Q: The target is a hemerythrin family protein from a Rhodospirillales bacterium.

Target sequence: MPLTLWTDKYEVGVESLDADHIIIFSLINYIDEAIRLDASQKTIHRMLRVLILLAVEHFQREEILMNKNAYPDTKAHTAEHHKIVKKLQSLIEAYEKSPTANVSGEIINVLAAWMNGHVMETDMRYRPFLTGQEASPRDAASEQPQAEPEQPVGSGP

Starting minibinder: MEIDFDDEERKKELKKEAIEDMFEILIRNRHTMSPKNFGQMLELLFRIARFFFRLLDDDDDDDQ

Predicted starting complex, target first:
Amino acid sequence: MPLTLWTDKYEVGVESLDADHIIIFSLINYIDEAIRLDASQKTIHRMLRVLILLAVEHFQREEILMNKNAYPDTKAHTAEHHKIVKKLQSLIEAYEKSPTANVSGEIINVLAAWMNGHVMETDMRYRPFLTGQEASPRDAASEQPQAEPEQPVGSGP
Amino acid sequence: MEIDFDDEERKKELKKEAIEDMFEILIRNRHTMSPKNFGQMLELLFRIARFFFRLLDDDDDDDQ
């Protein structure tokens, strides 16, 4: 049974961020099952390091995008990221002192529950700012010449 | 725990090592896993591996 099942309800509408969420949920589920299979705690520790790396990299991408798009609640959102990272660091330090399946299982459970709540509530708030500034060019096509936005070819990023 | 967030080469190596660990877990436990459980974990492994290969390429490009 997957610990955290990805479905379309988690989509925030930004491809890179949705990809991050999917892979984080997938790795959580893999590690959870690896713990149930009694994989060595040395191996579990390495996979937990990757999971935390992915989460931190994801938070950084999110924070960059929120800032670039002038999302008004960027500061509060970033504070949620800092709180979970601090909590995970504390749990990892405890795990390193006593590396047992119970402790690694608690880390996975904490992150899984947090990700579900954070994505469904906090991340969803940035959707209008990051995905669609309201695609304001309605079909003023009758009025807007087609030549108007050869879009700077900066290829956007 | 101390994670080397600043070392791009170290981060890539950590991800590759994790993929190898995942394969080793499946190989070592093949005889004790149900076929259903094995298939589910293998699907997760391939999904994660595909992401890591794409992510490794994109991480070096920067967002320019």

A: All the structures and binding outcomes that follow are computed predictions, not measurements.

Q: What does Leu14Thr/Ala18Met do in the binder's first helix?

A: It ranks far lower than the starting design, which remains the reference. Leu14 packs against the target's Arg49 and Val50, and Ala18 against Val50, but the variant has no reliable pose. Threonine may cover this patch poorly, or methionine may crowd it; their effects cannot be separated.

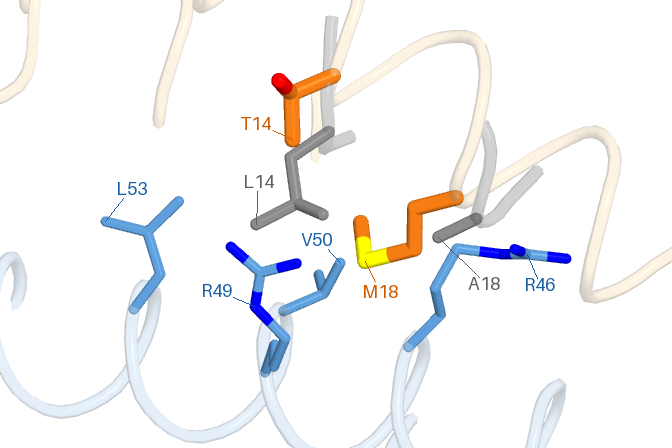
Leu14Thr/Ala18Met near target Arg46, Arg49, Val50 and Leu53, with old side chains gray, new ones orange and target residues blue, as in every close-up. These views use one predicted model apiece and draw its polar contacts as dashes; the text counts only contacts that most of the models share.

Q: And Ile3Tyr, in the binder's opening loop?

A: This variant outperforms the reference in silico and replaces it. Ile3 rests on the target's Ile52 and Leu53, whereas the tyrosine finds no consistent partner, so the contacts do not explain the gain.

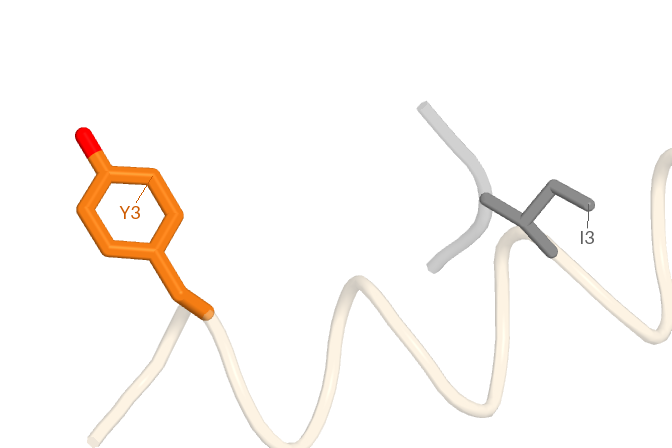
Ile3Tyr, with no target residue near enough to draw.

Q: How does Phe23Gln fare in the first helix?

A: It ranks higher and becomes the reference. Both side chains only graze the target's Tyr30, and the binder's Leu45 loses its packing on that ring. A polar residue may suit a position so little buried by the target, though the contacts offer no clear reason.

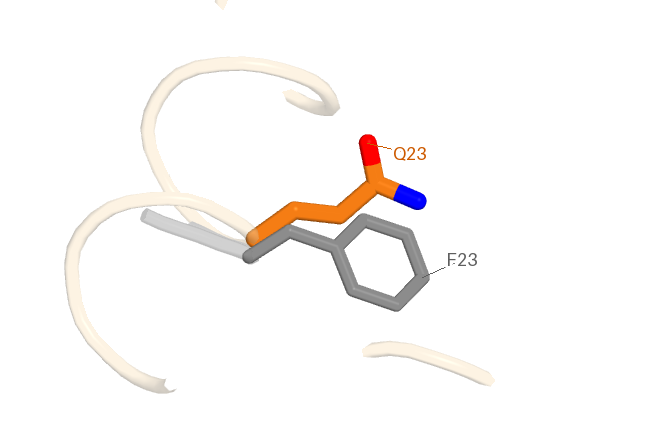
Phe23Gln, with no target residue within drawing range.

Q: What about Phe51Ala, in the second helix?

A: The binder is predicted to bind much more weakly. Phe51 lies against the target's Ala19 and Ile23, and with alanine there is no convincing pose. A methyl group presumably cannot replace the ring's broad hydrophobic surface.

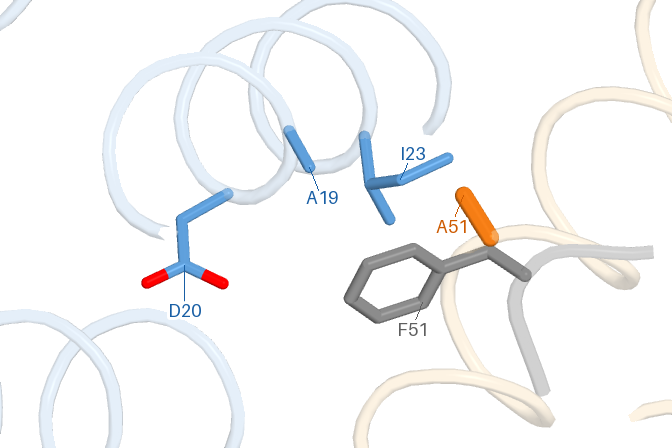
Phe51Ala beside target Ala19, Asp20 and Ile23.

Q: What comes of Leu14Arg/Met41His, one substitution in each helix?

A: The pair is predicted to destabilize the complex severely. Where leucine packs on the target's Arg49 and Val50, arginine brings a like charge close to Arg49. Met41 spans the target's Tyr30, Glu33 and Leu37, while histidine keeps only Tyr30. The salt bridge from binder Lys11 to target Glu57 also disappears, amid other shifts. Repulsion and lost packing are both plausible causes.

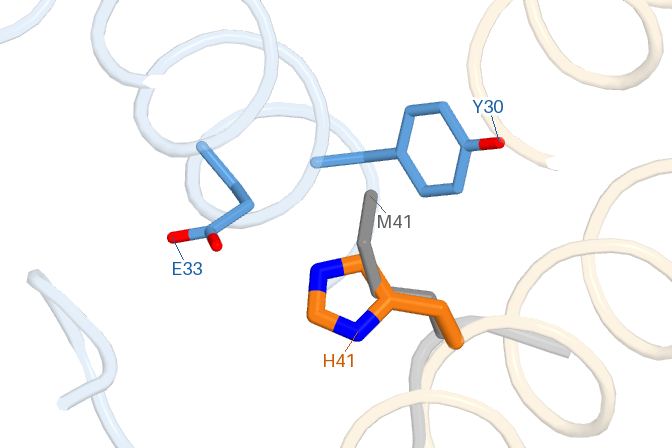
Met41His with target Tyr30 and Glu33.

Q: What happens with Phe51Leu?

A: It underperforms in silico, though less severely than alanine. Leucine keeps the target's Ile23 but loses Ala19. The binder's Phe52 picks up Ile23, while its Arg47 loses both that residue and a hydrogen bond to target Ser26. The order of phenylalanine, leucine, then alanine suggests that this site rewards hydrophobic bulk.

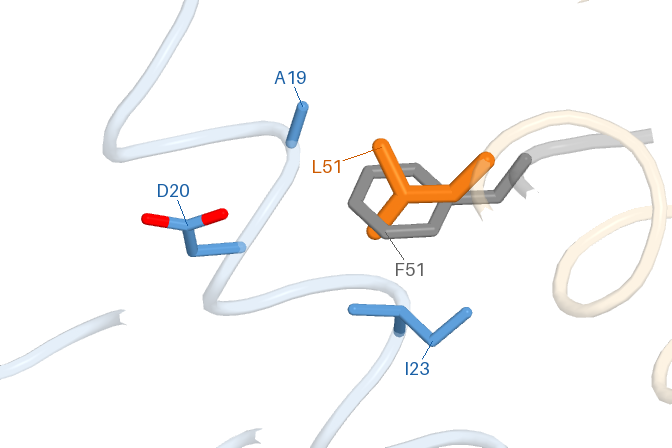
Phe51Leu beside target Ala19, Asp20 and Ile23.

Q: And Leu26Val, in the first helix?

A: It ranks far lower. Leucine only brushes the target's Tyr30 and valine packs against it, but the neighboring binder residue Ile25 loses target Thr43. That small exchange hardly explains the drop. Valine's branching next to the backbone suits helices less well and may disturb the binder's own fold.

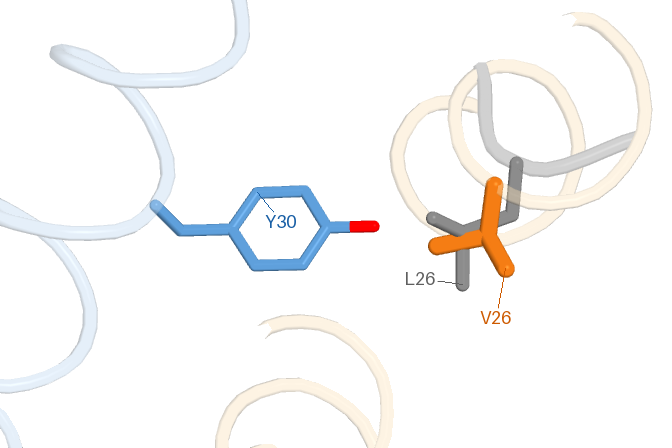
Leu26Val next to target Tyr30.

Q: What does Phe5Trp/Leu44Val do, in the opening loop and second helix?

A: It ranks about level with the reference, which stays. The larger ring at position 5 keeps the target's Leu53 and adds Ile52, while the shorter side chain at 44 keeps the target's Ser26 and Tyr30 but loses its Asn29. The substitutions may offset each other, or each may matter little.

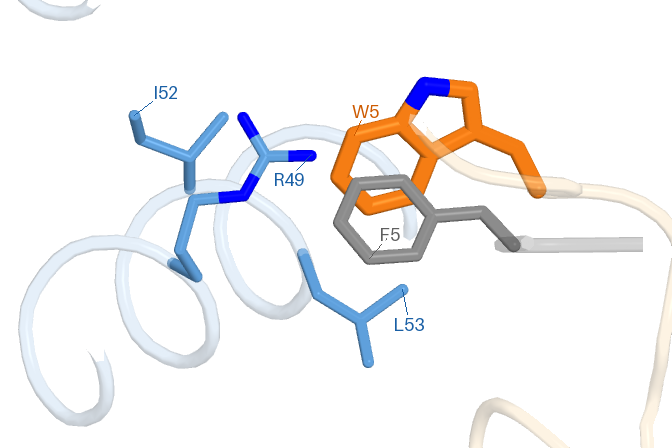
Phe5Trp with target Arg49, Ile52 and Leu53.

Q: How about Asn37Gln, in the second helix?

A: Predicted binding is essentially unchanged, and the substitution is not kept. Asparagine makes only marginal contact with the target's Glu33 in this reference, while the longer glutamine hydrogen-bonds to it. Such a bond may earn little because it replaces bonds to water.

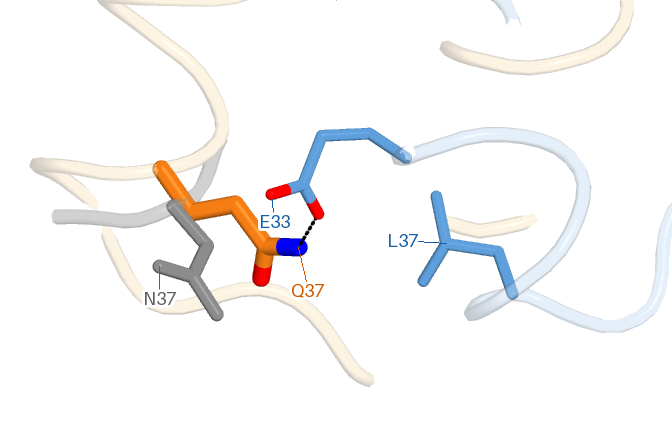
Asn37Gln near target Glu33 and Leu37.

Q: What is the effect of Asn29Tyr, in the binder's first helix?

A: The variant underperforms badly in silico. The binder's asparagine sits against the target's Leu37, and with tyrosine no dependable pose emerges. The ring may be too large for the space.

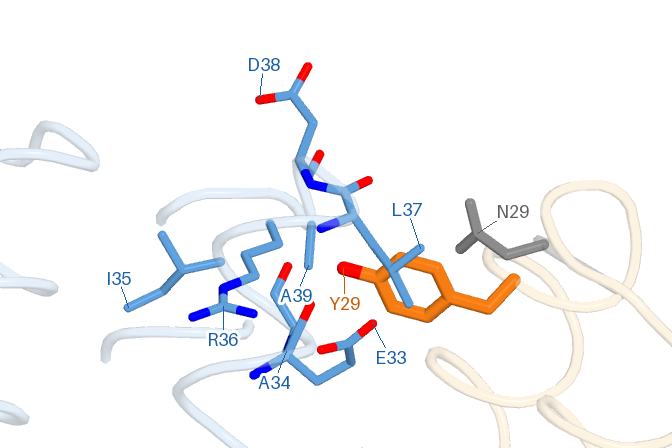
Asn29Tyr beside the target stretch from Glu33 to Ala39.

Q: And Glu17Gln/Ile48Asn, across both helices?

A: It is predicted to bind far more weakly. Glu17 lies at the fringe of the target's Arg46, Ile48 packs on the target's Ser26 and Leu27, and the variant cannot be placed with confidence. An amide would suit that hydrophobic contact poorly, but losing a negative charge near Arg46 could also contribute.

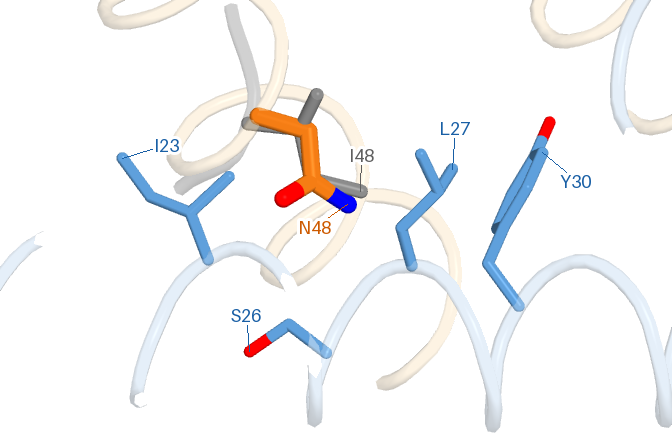
Ile48Asn among target Ile23, Ser26, Leu27 and Tyr30.

Q: What about Ile48Phe/Phe51Leu, a turn apart in the second helix?

A: This pair ranks far lower. Ile48 normally meets the target's Ser26 and Leu27, and Phe51 its Ala19 and Ile23, but the variant's pose is uncertain. Phe51Leu alone costs less, which suggests that the ring at 48 adds harm. That position may need the right shape as well as hydrophobicity.

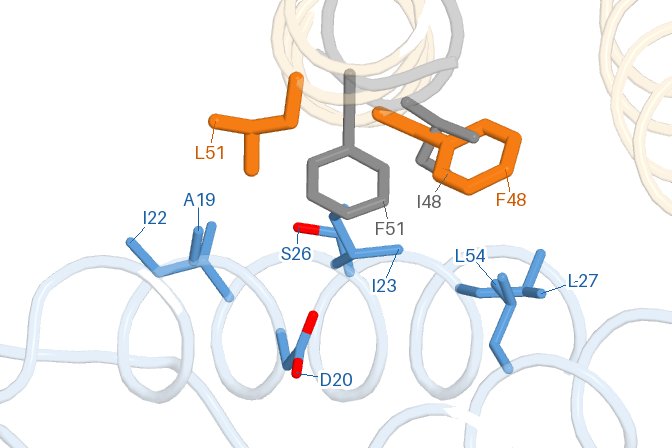
Ile48Phe/Phe51Leu with target Ala19, Asp20, Ile22, Ile23, Ser26, Leu27 and Leu54.

Q: How does Asp21Tyr do in the first helix?

A: It is predicted to destabilize the complex greatly. Asp21 packs on the target's Thr43 and forms a salt bridge with its Arg46; the tyrosine variant has no trustworthy pose. Removing the charge and adding bulk could each be responsible.

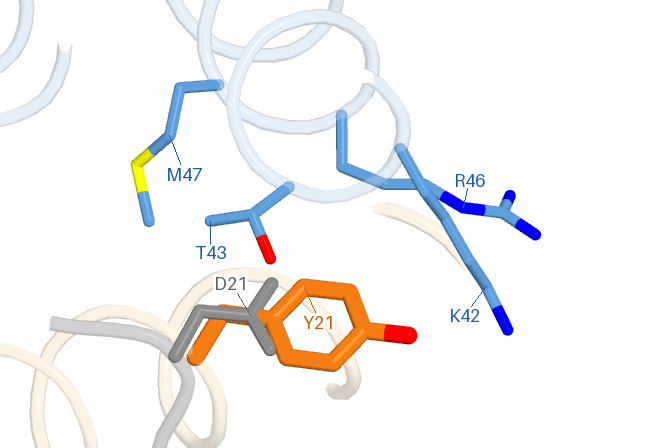
Asp21Tyr near target Lys42, Thr43, Arg46 and Met47.

Q: What does Asp6Leu/Gln40Phe do, in the opening loop and second helix?

A: The variant is predicted to bind more tightly and becomes the reference. Neither original residue contacts the target consistently, nor does Leu6. Phe40, however, packs on Pro2 near the target's N-terminus, and binder Tyr3 gains target Val85. Aromatic rings pair well with proline, so Phe40 is a plausible contributor, although neither substitution appears alone.

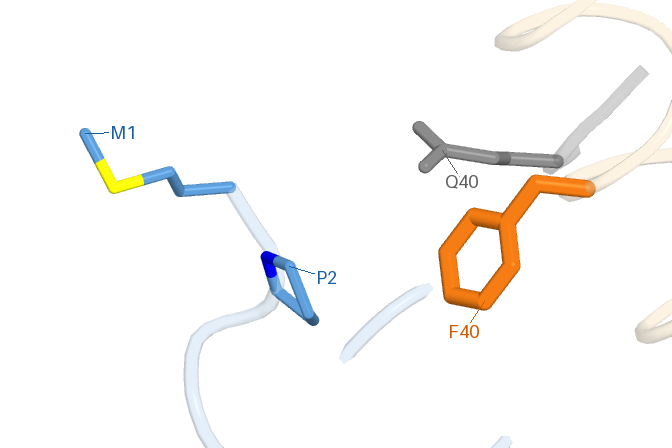
Gln40Phe beside target Met1 and Pro2.

Q: And Leu14Met/Leu45Lys, one in each helix?

A: It outperforms the reference in silico, and both substitutions carry forward. Leu14 reaches only the target's Val50 in that reference, while methionine covers Arg49 too. Position 45 just skims target Tyr30 either way. The binder's Met41 gains target Leu37, and its Tyr3 loses target Val56 and Val85. A flexible, uncharged hydrophobic chain may suit position 14 better than threonine or arginine, but every change there comes with a second substitution.

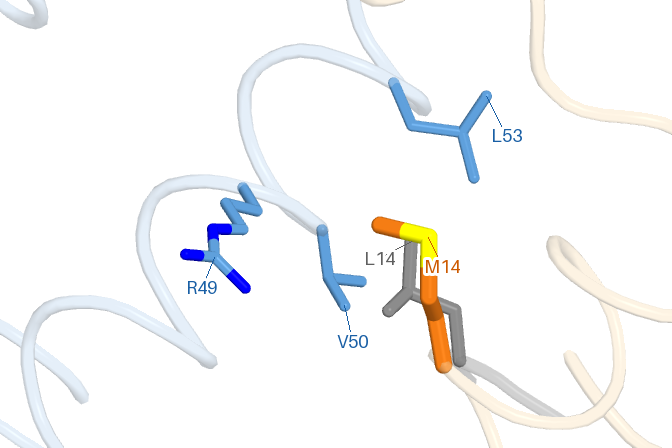
Leu14Met with target Arg49, Val50 and Leu53.

Q: What happens with Lys15Val, in the first helix?

A: The variant ranks far lower. Lysine forms a salt bridge with the target's Glu57, whereas valine merely grazes its Val50. Binder Phe51 gains target Leu54, and binder Met41 loses target Leu37. The missing charge pair is the likeliest cause, perhaps along with valine's poorer fit in a helix.

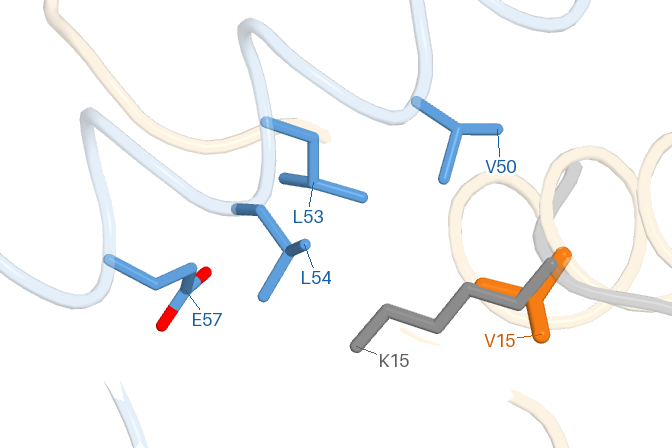
Lys15Val near target Val50, Leu53, Leu54 and Glu57.

Q: Which design is best overall?

A: The one carrying Ile3Tyr/Asp6Leu/Leu14Met/Phe23Gln/Gln40Phe/Leu45Lys. It ranks far higher than the start, and its interface is predicted with confidence.

Final sequence: MEYDFLDEERKKEMKKEAIEDMQEILIRNRHTMSPKNFGFMLELKFRIARFFFRLLDDDDDDDQ

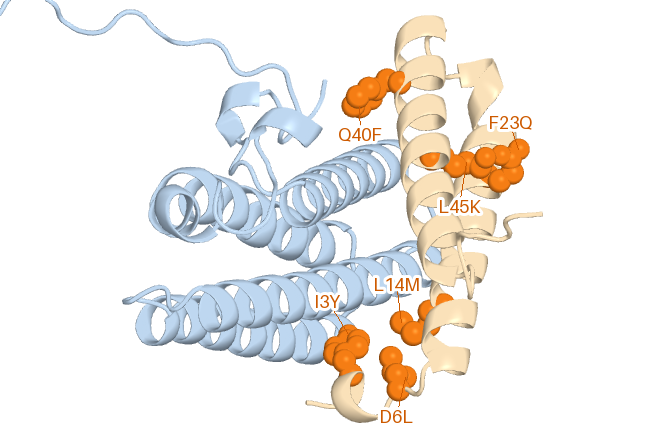
The final complex, with the target pale blue, the binder pale orange and side chains that differ from the start as orange spheres.

Q: What does this target want from a binder?

A: The predictions favor hydrophobic packing from both helices, supported by well-placed charges. In the binder's second helix, they favor a large ring at 51 against target Ala19 and Ile23, isoleucine at 48 against Ser26 and Leu27, and probably methionine at 41 across Tyr30, Glu33 and Leu37. An aromatic residue at 40 may add to this by reaching target Pro2.

In the first helix, they favor an acid at 21 facing target Arg46, a lysine at 15 facing Glu57, and a hydrophobic chain at 14 over Arg49 and Val50. The binder's Met22, Ile25 and Phe52 also pack into the modelled interface, but no variant probes them. Polar residues are accepted at the peripheral positions 23 and 45.

The predictions argue against shrinking Phe51, removing the salt bridge at 15 or 21, or putting tyrosine at 29 or valine at 26. With less certainty, since the evidence comes from paired substitutions, they also disfavor an amide or a ring at 48 and a positive charge beside the target's Arg49.